# Mutations in an antibody Fv designed against phosphoribosyl-ATP pyrophosphatase

The target is phosphoribosyl-ATP pyrophosphatase from Pseudomonadota.

Target sequence (residues cited without a prefix): MSNIDPRGEAVLARIADTLETRRPDRGGDPASSYAARLLAKAPDAFLKKIGEEATELVMAAKDGLPERIVSETADLWFHCLVALTHYNLRPEDVLAELARREGLSGLAEKAARPAD

Starting Fv (heavy chain H: and light chain L:, each numbered sequentially): VH: QVQLQQSGAELMKPGASVKISCKSTGYTSHMYATEWIKQRPGHGLEWIGEIDDDIDYINYNEKFKGKATFTADTSSNTAYMQLSSLTFEDSAVYYCARSILEHLSYIIAYWGQGTSVTVSS VL: DIVMTQSPSSLSASLGGRVTITCKASQDINKYLGWYQHRPGKGPRLLIHYSSILEPGIPSRFSGGGSGRDYSFNISNLEPEDIATYYCLQYNSGRTFGGGTKLEIK

The predicted pose of the binder on its target:
Amino acid sequence: MSNIDPRGEAVLARIADTLETRRPDRGGDPASSYAARLLAKAPDAFLKKIGEEATELVMAAKDGLPERIVSETADLWFHCLVALTHYNLRPEDVLAELARREGLSGLAEKAARPAD
Amino acid sequence: QVQLQQSGAELMKPGASVKISCKSTGYTSHMYATEWIKQRPGHGLEWIGEIDDDIDYINYNEKFKGKATFTADTSSNTAYMQLSSLTFEDSAVYYCARSILEHLSYIIAYWGQGTSVTVSS
Amino acid sequence: DIVMTQSPSSLSASLGGRVTITCKASQDINKYLGWYQHRPGKGPRLLIHYSSILEPGIPSRFSGGGSGRDYSFNISNLEPEDIATYYCLQYNSGRTFGGGTKLEIK
């Protein structure tokens, strides 16, 4: 079993870098790349897939199958990364927003503590 | 476990058309386009093309444009290939298959059992 | 179109032996190469993808490798069930099968 990079954002960033090369204006070839097919038919193709993969994740979760839950989540995330790429966004942008929400919650807690 | 079940053997006359079906059952989270492949007796495998009806994508090998037509019925998980204007050169076993995503590209992973088409006068 | 040249077209080997099959691409295919086993009366089975990665459930006596234009496939410790025709498939741009290698065990 190959090791998984323990820095999850590094994996997402590498996938996003590859997806950039699959854009129509970067020479993406629909005959060789699924991502290139989605981007060539943007936005409806990847938007439809996001909905479908989300439904598949719901079903996997209801079945309680850990391996399938992981794979369906990965499929959903992949199509979200395609969407981000189309709109000139990066997974780092999403991680920054999540971190902001995490930090805002912590800042709100600290601000609520009495100053003595 | 993914399984692909193809329609049965066909005995056809020159000039006719035939429609081969390919029904998918089972599940994998990364199963995508349906591929079609030809194998004439004594010959190797030849890619005809692919369809991903979910995203309105079809790609034909140039050799088969005008010969093969792909359709799909997502409600029944069934893909179809129609071969038109049959000639003796169209006598072959025809396979359907499904691609999966590996290393951000697709590989043909799951294959049907094959459908024999024989064209004779 | 990318042309795949597979060698040899046929092969005869002893049980327990080892065989090597090669595929050469007309241009760089960046390791986007699969290897398939085709037993008569059945659909082909994917053995290896991305030049060298074994599919789940495939015995480790099957192996592959290579890069650029030059790829190889090996079966060690040959068993009777290995009687089949083997094909490479490039999937870097479009899809092109090699001509196949028919393996017989004497």
């Amino acid at each position: 079993m190959s090791n998984i990079d323990p820095r999850g954002e590094a994996v997402l960033a590498r996938i996003a870098d590859t997806l950039e090369t699959r854009r129509p204006d970067r020479g993406g070839d629909p005959a060789s790349s699924y991502a290139a097919r989605l981007l060539a038919k943007a936005p409806d193709a990847f938007l439809k897939k996001i909905g479908e993969e989300a439904t598949e994740l719901v079903m996997a979760a209801k079945d309680g199958l850990p391996e399938r839950i992981v794979s369906e989540t990965a499929d959903l995330w992949f199509h979200c990364l395609v969407a981000l790429t189309h709109y000139n966004l990066r997974p780092e942008d999403v991680l920054a927003e999540l971190a902001r929400r995490e930090g805002l919650s912590g800042l709100a807690e600290k601000a609520a503590r009495p100053a003595d | 476990q993914v399984q692909l079940q193809q329609s049965g053997a066909e005995l056809m006359k020159p000039g006719a058309s035939v429609k081969i079906s390919c029904k998918s059952t089972g599940y994998t989270s990364h199963m995508y386009a349906t591929e079609w492949i030809k194998q004439r007796p004594g010959h190797g495998l030849e890619w005809i093309g692919e369809i991903d009806d979910d995203i309105d994508y079809i790609n034909y090998n140039e050799k088969f444009k005008g010969k093969a037509t792909f359709t799909a019925d997502t409600s029944s998980n069934t893909a179809y290939m129609q071969l038109s204007s049959l000639t003796f050169e169209d006598s072959a076993v025809y396979y359907c298959a499904r691609s999966i995503l590996e290393h951000l590209s697709y590989i043909i992973a799951y294959w049907g059992q094959g459908t024999s088409v024989t064209v004779s006068s | 179109d990318i042309v795949m040249t597979q060698s040899p077209s046929s092969l005869s080997a002893s049980l327990g032996g080892r065989v090597t099959i090669t595929c050469k691409a007309s241009q760089d295919i960046n390791k986007y190469l699969g290897w398939y086993q085709h037993r008569p009366g059945k659909g082909p089975r994917l053995l290896i993808h991305y030049s060298s990665i074994l599919e789940p459930g495939i015995p480790s006596r099957f192996s592959g490798g290579g890069s650029g234009r030059d790829y190889s496939f090996n079966i060690s410790n040959l068993e009777p069930e290995d009687i089949a025709t083997y094909y490479c498939l490039q999937y870097n741009s479009g899809r092109t099968f090699g001509g196949g290698t028919k393996l017989e065990i004497k």

All structures and effects on binding are computed predictions, and none has been tested by experiment.

## Step 1: aspartate in place of H:Glu102, glycine in place of H:His103, asparagine in place of H:Ser105

Of these CDR-H3 residues, only H:Ser105 steadily contacts the target, hydrogen bonding to the Ser32 backbone. The mutations are predicted to be harmless but offer no gain, so the starting design stays. H:Asn105 loses the bond and only grazes Ser33, the other two positions remain free, and H:Leu104 gains contact with Leu19. The bond may be dispensable, or the new packing may offset its loss.

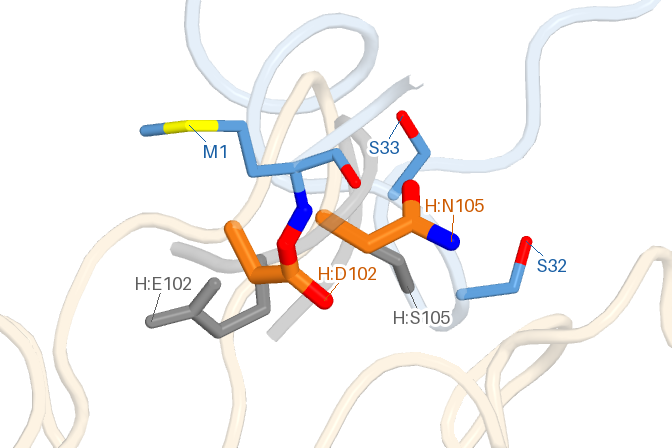
Asparagine in place of H:Ser105 and aspartate in place of H:Glu102, with old side chains gray, new ones orange, and target Met1, Ser32 and Ser33 blue. Each close-up shows one of several predicted models, with close polar atoms joined by dashes; some don't hold up in repeat predictions, and the text doesn't count them.

## Step 2: methionine in place of H:Tyr27, tyrosine in place of H:Asn59 and L:Arg95

H:Tyr27 in CDR-H1 rests against Glu56, Arg68 and Glu72, hydrogen bonding to the last. H:Asn59 in CDR-H2 brushes Ala31, and L:Arg95 in CDR-L3 lies near the similarly charged Arg37. The set is predicted to weaken binding and is dropped. The model cannot place this variant reliably, but losing the tyrosine's contacts may outweigh any relief of charge repulsion.

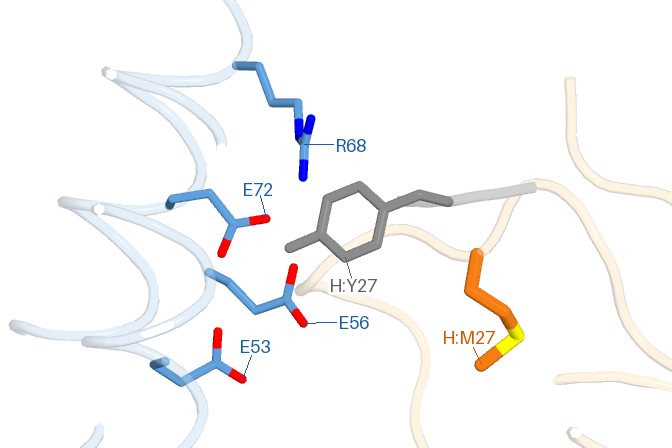
Methionine in place of H:Tyr27, overlaid on the earlier design's pose, with Glu53, Glu56, Arg68 and Glu72.

## Step 3: glutamate in place of H:Ser29, phenylalanine in place of H:Tyr32, threonine in place of H:Asp54

In CDR-H1, H:Ser29 skims Glu53, Glu72 and Asp75, while H:Tyr32 lightly meets Tyr34, Lys49, Asp75 and His79. H:Asp54 in CDR-H2, though close to Glu52, forms salt bridges with Lys48 and Lys49 and a backbone hydrogen bond to Lys48. By the model, the variant is less likely to bind, and it is discarded. Its pose is uncertain. Adding a carboxylate among acidic residues and removing one beside lysines could both be costly.

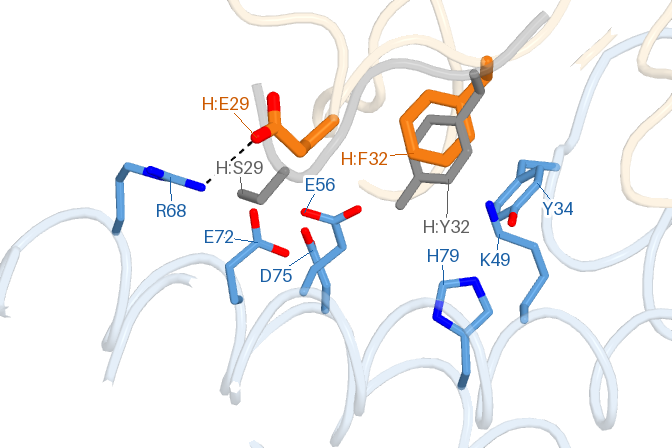
Glutamate in place of H:Ser29 and phenylalanine in place of H:Tyr32, with target residues including Tyr34, Lys49, Glu72 and Asp75.

## Step 4: phenylalanine in place of H:Tyr57

This CDR-H2 tyrosine lies against Pro30, Arg37 and Lys41 and hydrogen bonds to the Pro30 backbone. Removing its hydroxyl is predicted to strengthen binding, and the variant becomes the best design so far. H:Phe57 keeps all three packing partners without the bond. The proline ring and the aliphatic parts of arginine and lysine probably suit a nonpolar ring, which has no hydroxyl to desolvate.

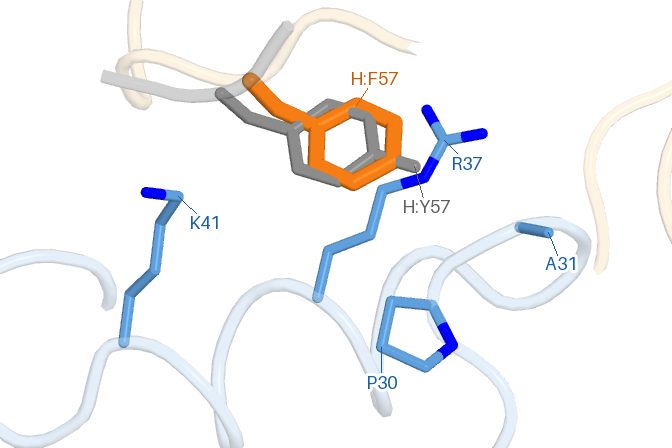
Phenylalanine in place of H:Tyr57, with Pro30, Ala31, Arg37 and Lys41.

## Step 5: arginine in place of H:Tyr32, asparagine in place of H:Leu104

In the best design so far, H:Tyr32 leans on Tyr34, and H:Leu104 in CDR-H3 covers Ile15, Thr18 and Phe78. The pair is predicted to be harmful and is not kept. No dependable pose emerges. Asparagine plausibly suits that largely hydrophobic patch poorly, although the arginine may also contribute.

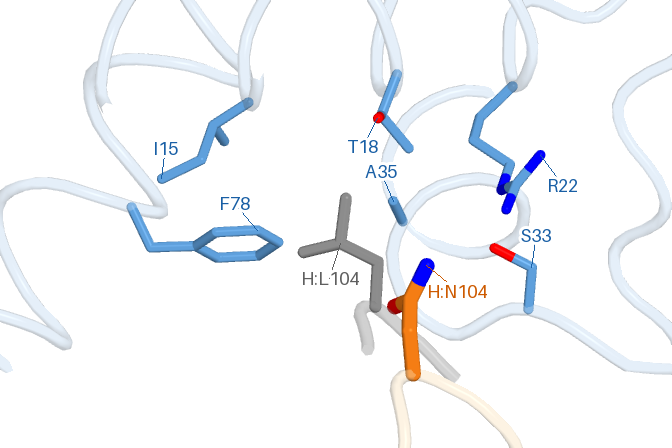
Asparagine in place of H:Leu104, with target residues including Ile15, Thr18 and Phe78.

## Step 6: phenylalanine in place of H:Tyr27, threonine in place of H:Asp54, tryptophan in place of H:Phe57

Here H:Tyr27 contacts Arg68, H:Asp54 pairs with Lys48 and Lys49, and H:Phe57 sits against Pro30, Arg37 and Lys41. Together the mutations are predicted to destabilize the complex greatly, and they are rejected. Without a trustworthy structure, the lost salt bridges and the bulkier indole are only candidate causes.

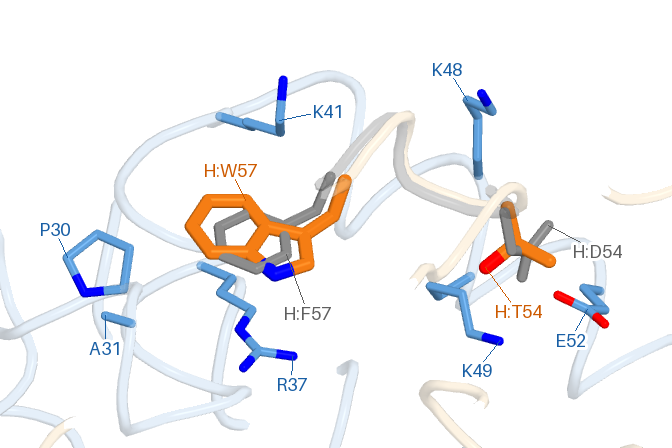
Tryptophan in place of H:Phe57 and threonine in place of H:Asp54, with target residues including Pro30, Arg37, Lys48 and Lys49.

## Step 7: lysine in place of H:Ala33, glutamine in place of H:Phe57, tryptophan in place of L:Ser93

H:Ala33 in CDR-H1 just reaches Arg37, which H:Phe57 also contacts, and L:Ser93 in CDR-L3 grazes Asp29 and Ser32. The model finds this variant far less likely to bind, so it is set aside. Its binding geometry is unresolved. Lysine may repel Arg37, and glutamine gives up the aromatic surface at H:57.

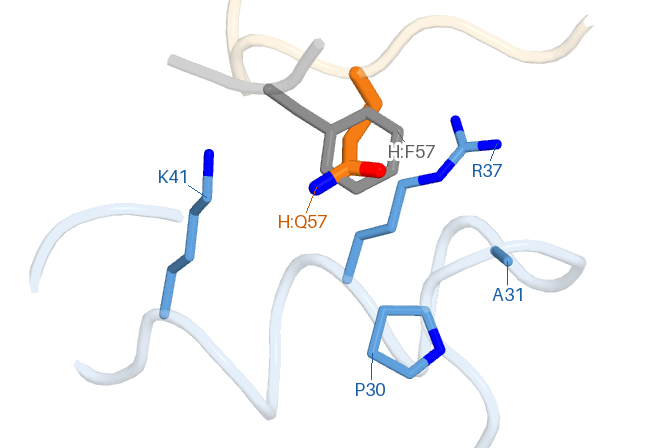
Glutamine in place of H:Phe57, with Pro30, Ala31, Arg37 and Lys41.

## Step 8: leucine in place of L:Tyr91

This CDR-L3 tyrosine makes only glancing contact with Ser32. Leucine is predicted to be tolerated, without benefit, and is not carried forward. It meets Ser32 just as lightly, suggesting that the ring contributes little to the interface.

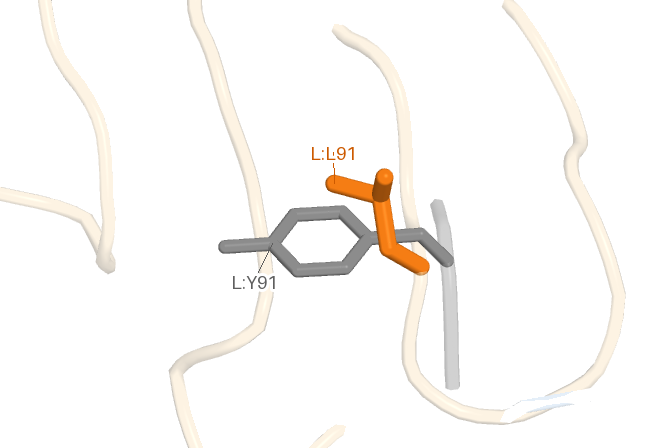
Leucine in place of L:Tyr91, with no target residue near enough to be drawn.

## Step 9: tryptophan in place of H:Tyr32, asparagine in place of H:Asp52

H:Tyr32 packs against Tyr34, which H:Asp52 in CDR-H2 only brushes. The pair is predicted to be severely damaging, leaving the best design so far unchanged. The model settles on no clear arrangement. Tryptophan may crowd the space beside Tyr34, but its effect cannot be separated from the asparagine's.

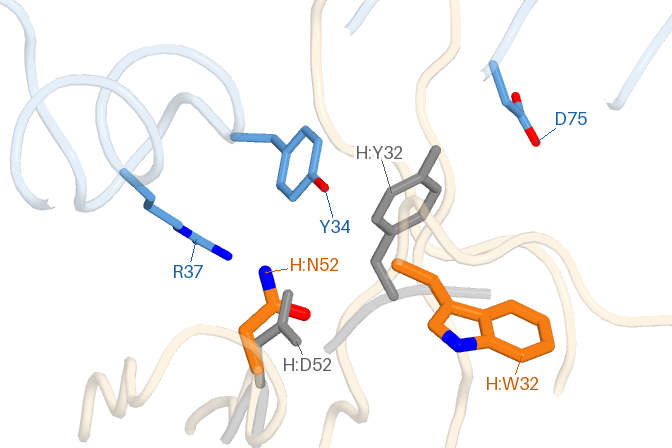
Tryptophan in place of H:Tyr32 and asparagine in place of H:Asp52, with Tyr34, Arg37 and Asp75.

## Step 10: proline in place of H:Phe57, aspartate in place of H:Asn59, asparagine in place of H:Tyr106

H:Phe57 covers Pro30, Arg37 and Lys41, H:Asn59 skims Ala31, and H:Tyr106 in CDR-H3 rests on Tyr34 and Arg37. These mutations are predicted to weaken binding sharply and are dropped. The new contacts cannot be assigned. Removing two rings probably strips packing from around Arg37, and proline may also distort CDR-H2.

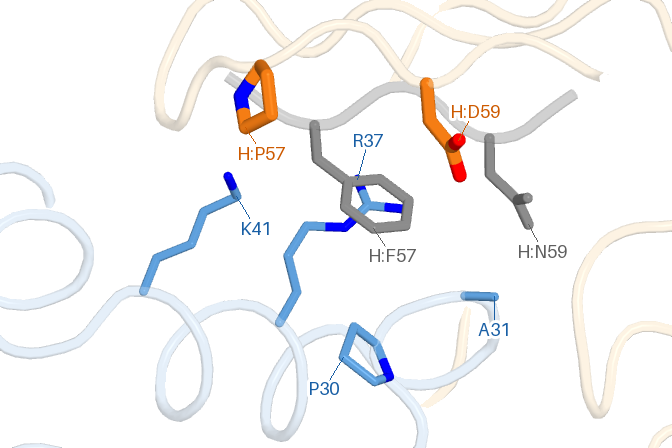
Proline in place of H:Phe57 and aspartate in place of H:Asn59, with Pro30, Ala31, Arg37 and Lys41.

## Step 11: alanine in place of H:Glu50, glutamate in place of H:Asp56, tyrosine in place of H:Ser105

In CDR-H2, H:Glu50 forms a salt bridge with Arg37, and the H:Asp56 backbone hydrogen bonds to Lys41. H:Ser105 now only grazes Ser32. The variant is much less likely to bind, by the model, and is discarded. It has no reliable pose. Losing the salt bridge is a plausible cause, as is crowding by the much larger tyrosine.

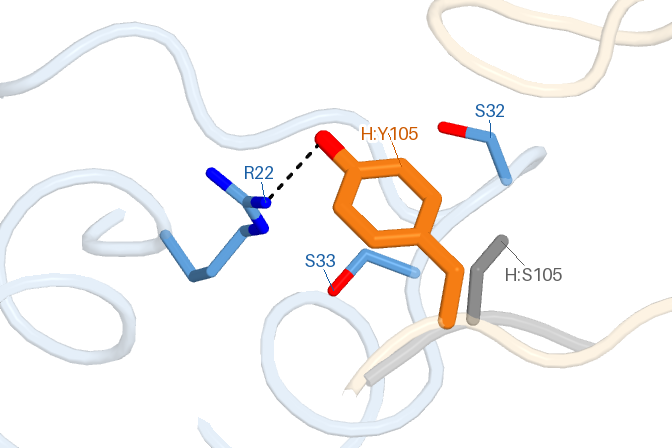
Tyrosine in place of H:Ser105, with Arg22, Ser32 and Ser33.

## Step 12: histidine in place of H:Met31, leucine in place of H:Tyr106

H:Met31 in CDR-H1 has no persistent target contact, whereas H:Tyr106 lies against Tyr34 and Arg37. The pair is predicted to be advantageous and joins H:Phe57 in the best design so far. H:Leu106 retains only Tyr34, and H:His31 makes no steady contact. The contacts do not explain the gain, and neither mutation can be credited alone.

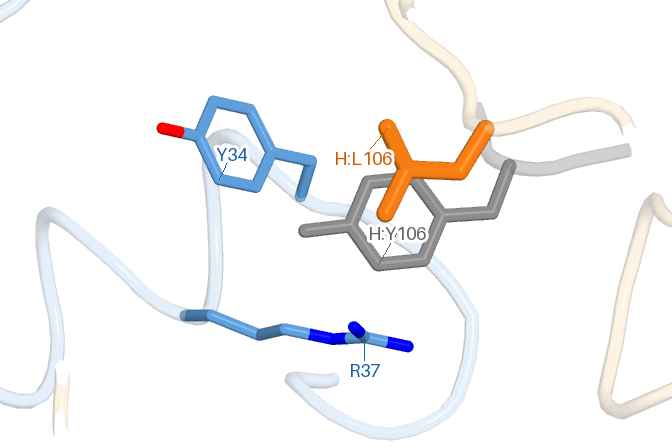
Leucine in place of H:Tyr106, with Tyr34 and Arg37.

## Step 13: arginine in place of H:Glu50, leucine in place of H:Phe57, isoleucine in place of H:Leu104

H:Glu50 pairs with Arg37, H:Phe57 packs against that same arginine, and H:Leu104 contacts Ile15, Thr18 and Phe78. The combination is predicted to be very harmful and is not adopted. The model yields no convincing complex. Charge reversal beside Arg37 would turn attraction into repulsion, though the two reshaped hydrophobic side chains may also fit poorly.

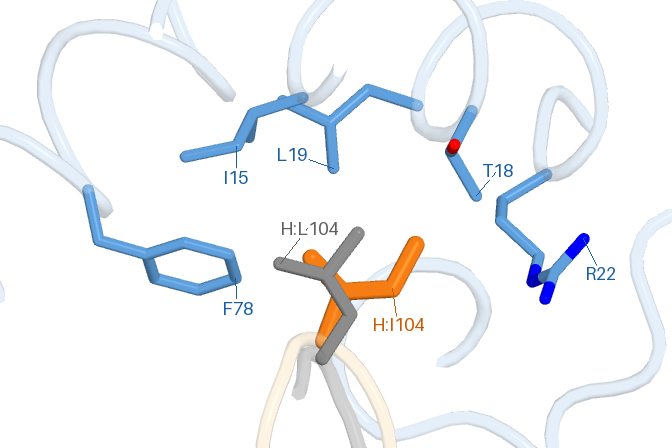
Isoleucine in place of H:Leu104, with Ile15, Thr18, Leu19, Arg22 and Phe78.

## Step 14: isoleucine in place of H:Phe57

The phenyl ring spans Pro30, Arg37 and Lys41. This single mutation is predicted to destabilize the complex, so phenylalanine stays. H:Ile57 keeps Arg37 and Lys41 but loses Pro30. Hydrophobicity alone therefore seems insufficient, probably because the shorter, branched side chain lacks the ring's reach and flat face.

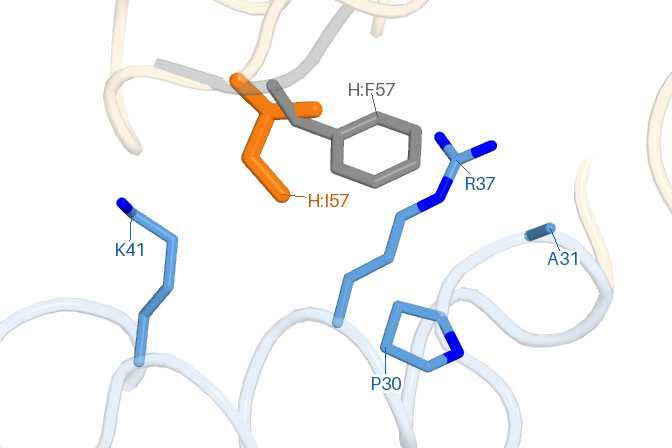
Isoleucine in place of H:Phe57, with Pro30, Ala31, Arg37 and Lys41.

## Step 15: proline in place of H:Ala33, glutamine in place of H:Asp52, glycine in place of H:His103

H:Ala33 and H:Asp52 lightly touch Arg37 and Tyr34, respectively, while H:His103 has no steady partner. The set is predicted to be helpful, and all three mutations enter the best design so far.

H:Gln52 hydrogen bonds to Arg37, H:Pro33 grazes that residue, and H:Gly103 brushes Phe78. Elsewhere, H:His31 gains packing against Glu52 and a backbone hydrogen bond to Lys49, and H:Tyr32 bonds to Glu53. In exchange, H:Asp54 loses its Lys48 salt bridge and H:Ile55 its contact with Leu38. Glutamine's longer reach and a proline-induced shift of CDR-H1 could both contribute, but no mutation is isolated here.

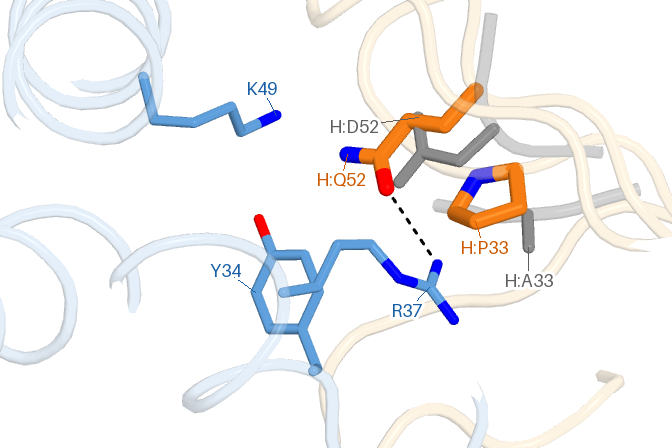
Glutamine in place of H:Asp52 and proline in place of H:Ala33, with Tyr34, Arg37 and Lys49.

## Step 16: threonine in place of H:Ile100, serine in place of L:Asn30, isoleucine in place of L:Gly94

H:Ile100 in CDR-H3 and L:Asn30 in CDR-L1 make no lasting target contacts, and L:Gly94 in CDR-L3 skims Ala31 and Ser32. The mutations are predicted to leave binding about the same and are not retained. L:Ile94 packs against Ala31, while the other two remain unengaged. This small loop contact apparently adds little.

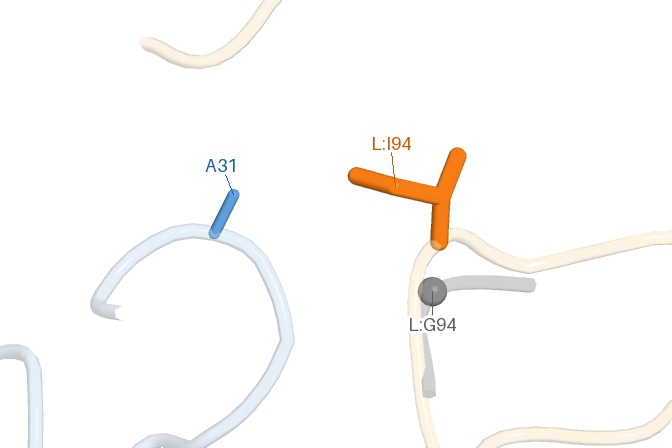
Isoleucine in place of L:Gly94, with Ala31.

## Step 17: glutamine in place of H:Glu50, leucine in place of H:Phe57

Both residues engage Arg37, H:Glu50 through its salt bridge and H:Phe57 through packing that extends to Pro30 and Lys41. The pair is predicted to weaken binding greatly and is rejected. No credible pose is found. Glutamine keeps glutamate's size but lacks its charge, and leucine may share the shortcomings of isoleucine at H:57.

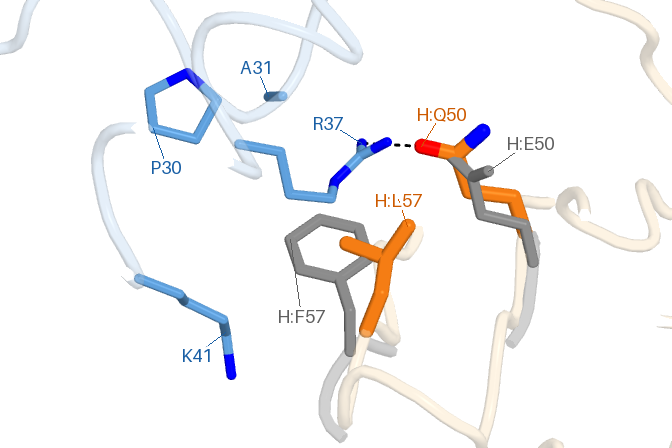
Leucine in place of H:Phe57 and glutamine in place of H:Glu50, with Pro30, Ala31, Arg37 and Lys41.

## The resulting design and what the target favors

The overall best design comes from step 15: VH: QVQLQQSGAELMKPGASVKISCKSTGYTSHHYPTEWIKQRPGHGLEWIGEIQDDIDFINYNEKFKGKATFTADTSSNTAYMQLSSLTFEDSAVYYCARSILEGLSLIIAYWGQGTSVTVSS VL: DIVMTQSPSSLSASLGGRVTITCKASQDINKYLGWYQHRPGKGPRLLIHYSSILEPGIPSRFSGGGSGRDYSFNISNLEPEDIATYYCLQYNSGRTFGGGTKLEIK

It carries H:His31, H:Pro33, H:Gln52, H:Phe57, H:Gly103 and H:Leu106. By the model, it is far more likely to bind than the starting Fv, although its interface is predicted with only moderate confidence.

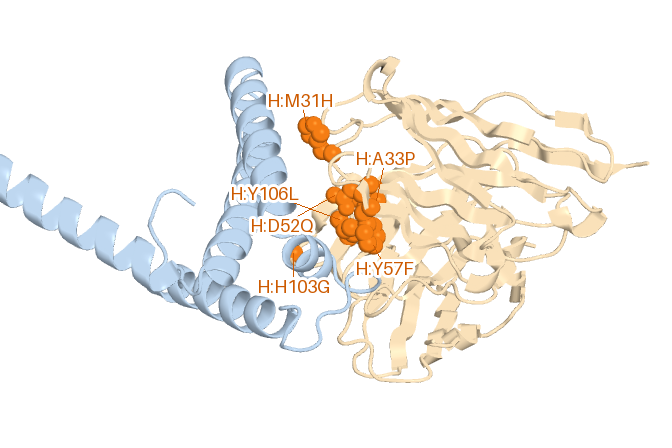
The whole final complex, with the target pale blue, the binder pale orange and side chains that differ from the start as orange spheres.

The predictions favor a heavy-chain interface built around Arg37, with a carboxylate at H:50, a hydrogen-bonding glutamine at H:52 and a phenyl ring at H:57 that also reaches Pro30 and Lys41. The last preference is the best supported, since single mutations place phenylalanine above both tyrosine and isoleucine. The other preferences are inferred from grouped mutations and modeled contacts.

Aliphatic side chains suit the more hydrophobic helical surface. H:Leu101, H:Leu104 and H:Leu106 together cover Ile15, Thr18, Tyr34 and Phe78, while H:Ile55 lies against Arg37, Ala45 and Lys49. Along the charged surface, the favored design pairs H:Asp54 with Lys49, packs H:His31 against Glu52 and Glu56, and rests H:Tyr27 on Arg68 and Glu72. H:Tyr32 combines ring packing with hydrogen bonds to Glu53 and Asp75.

The predictions argue against removing the acids at H:50 and H:54, adding positive charge near Arg37 or negative charge near Glu72 and Asp75, replacing the tyrosines at H:27 and H:32, and putting polar amides at H:57, H:104 or H:106.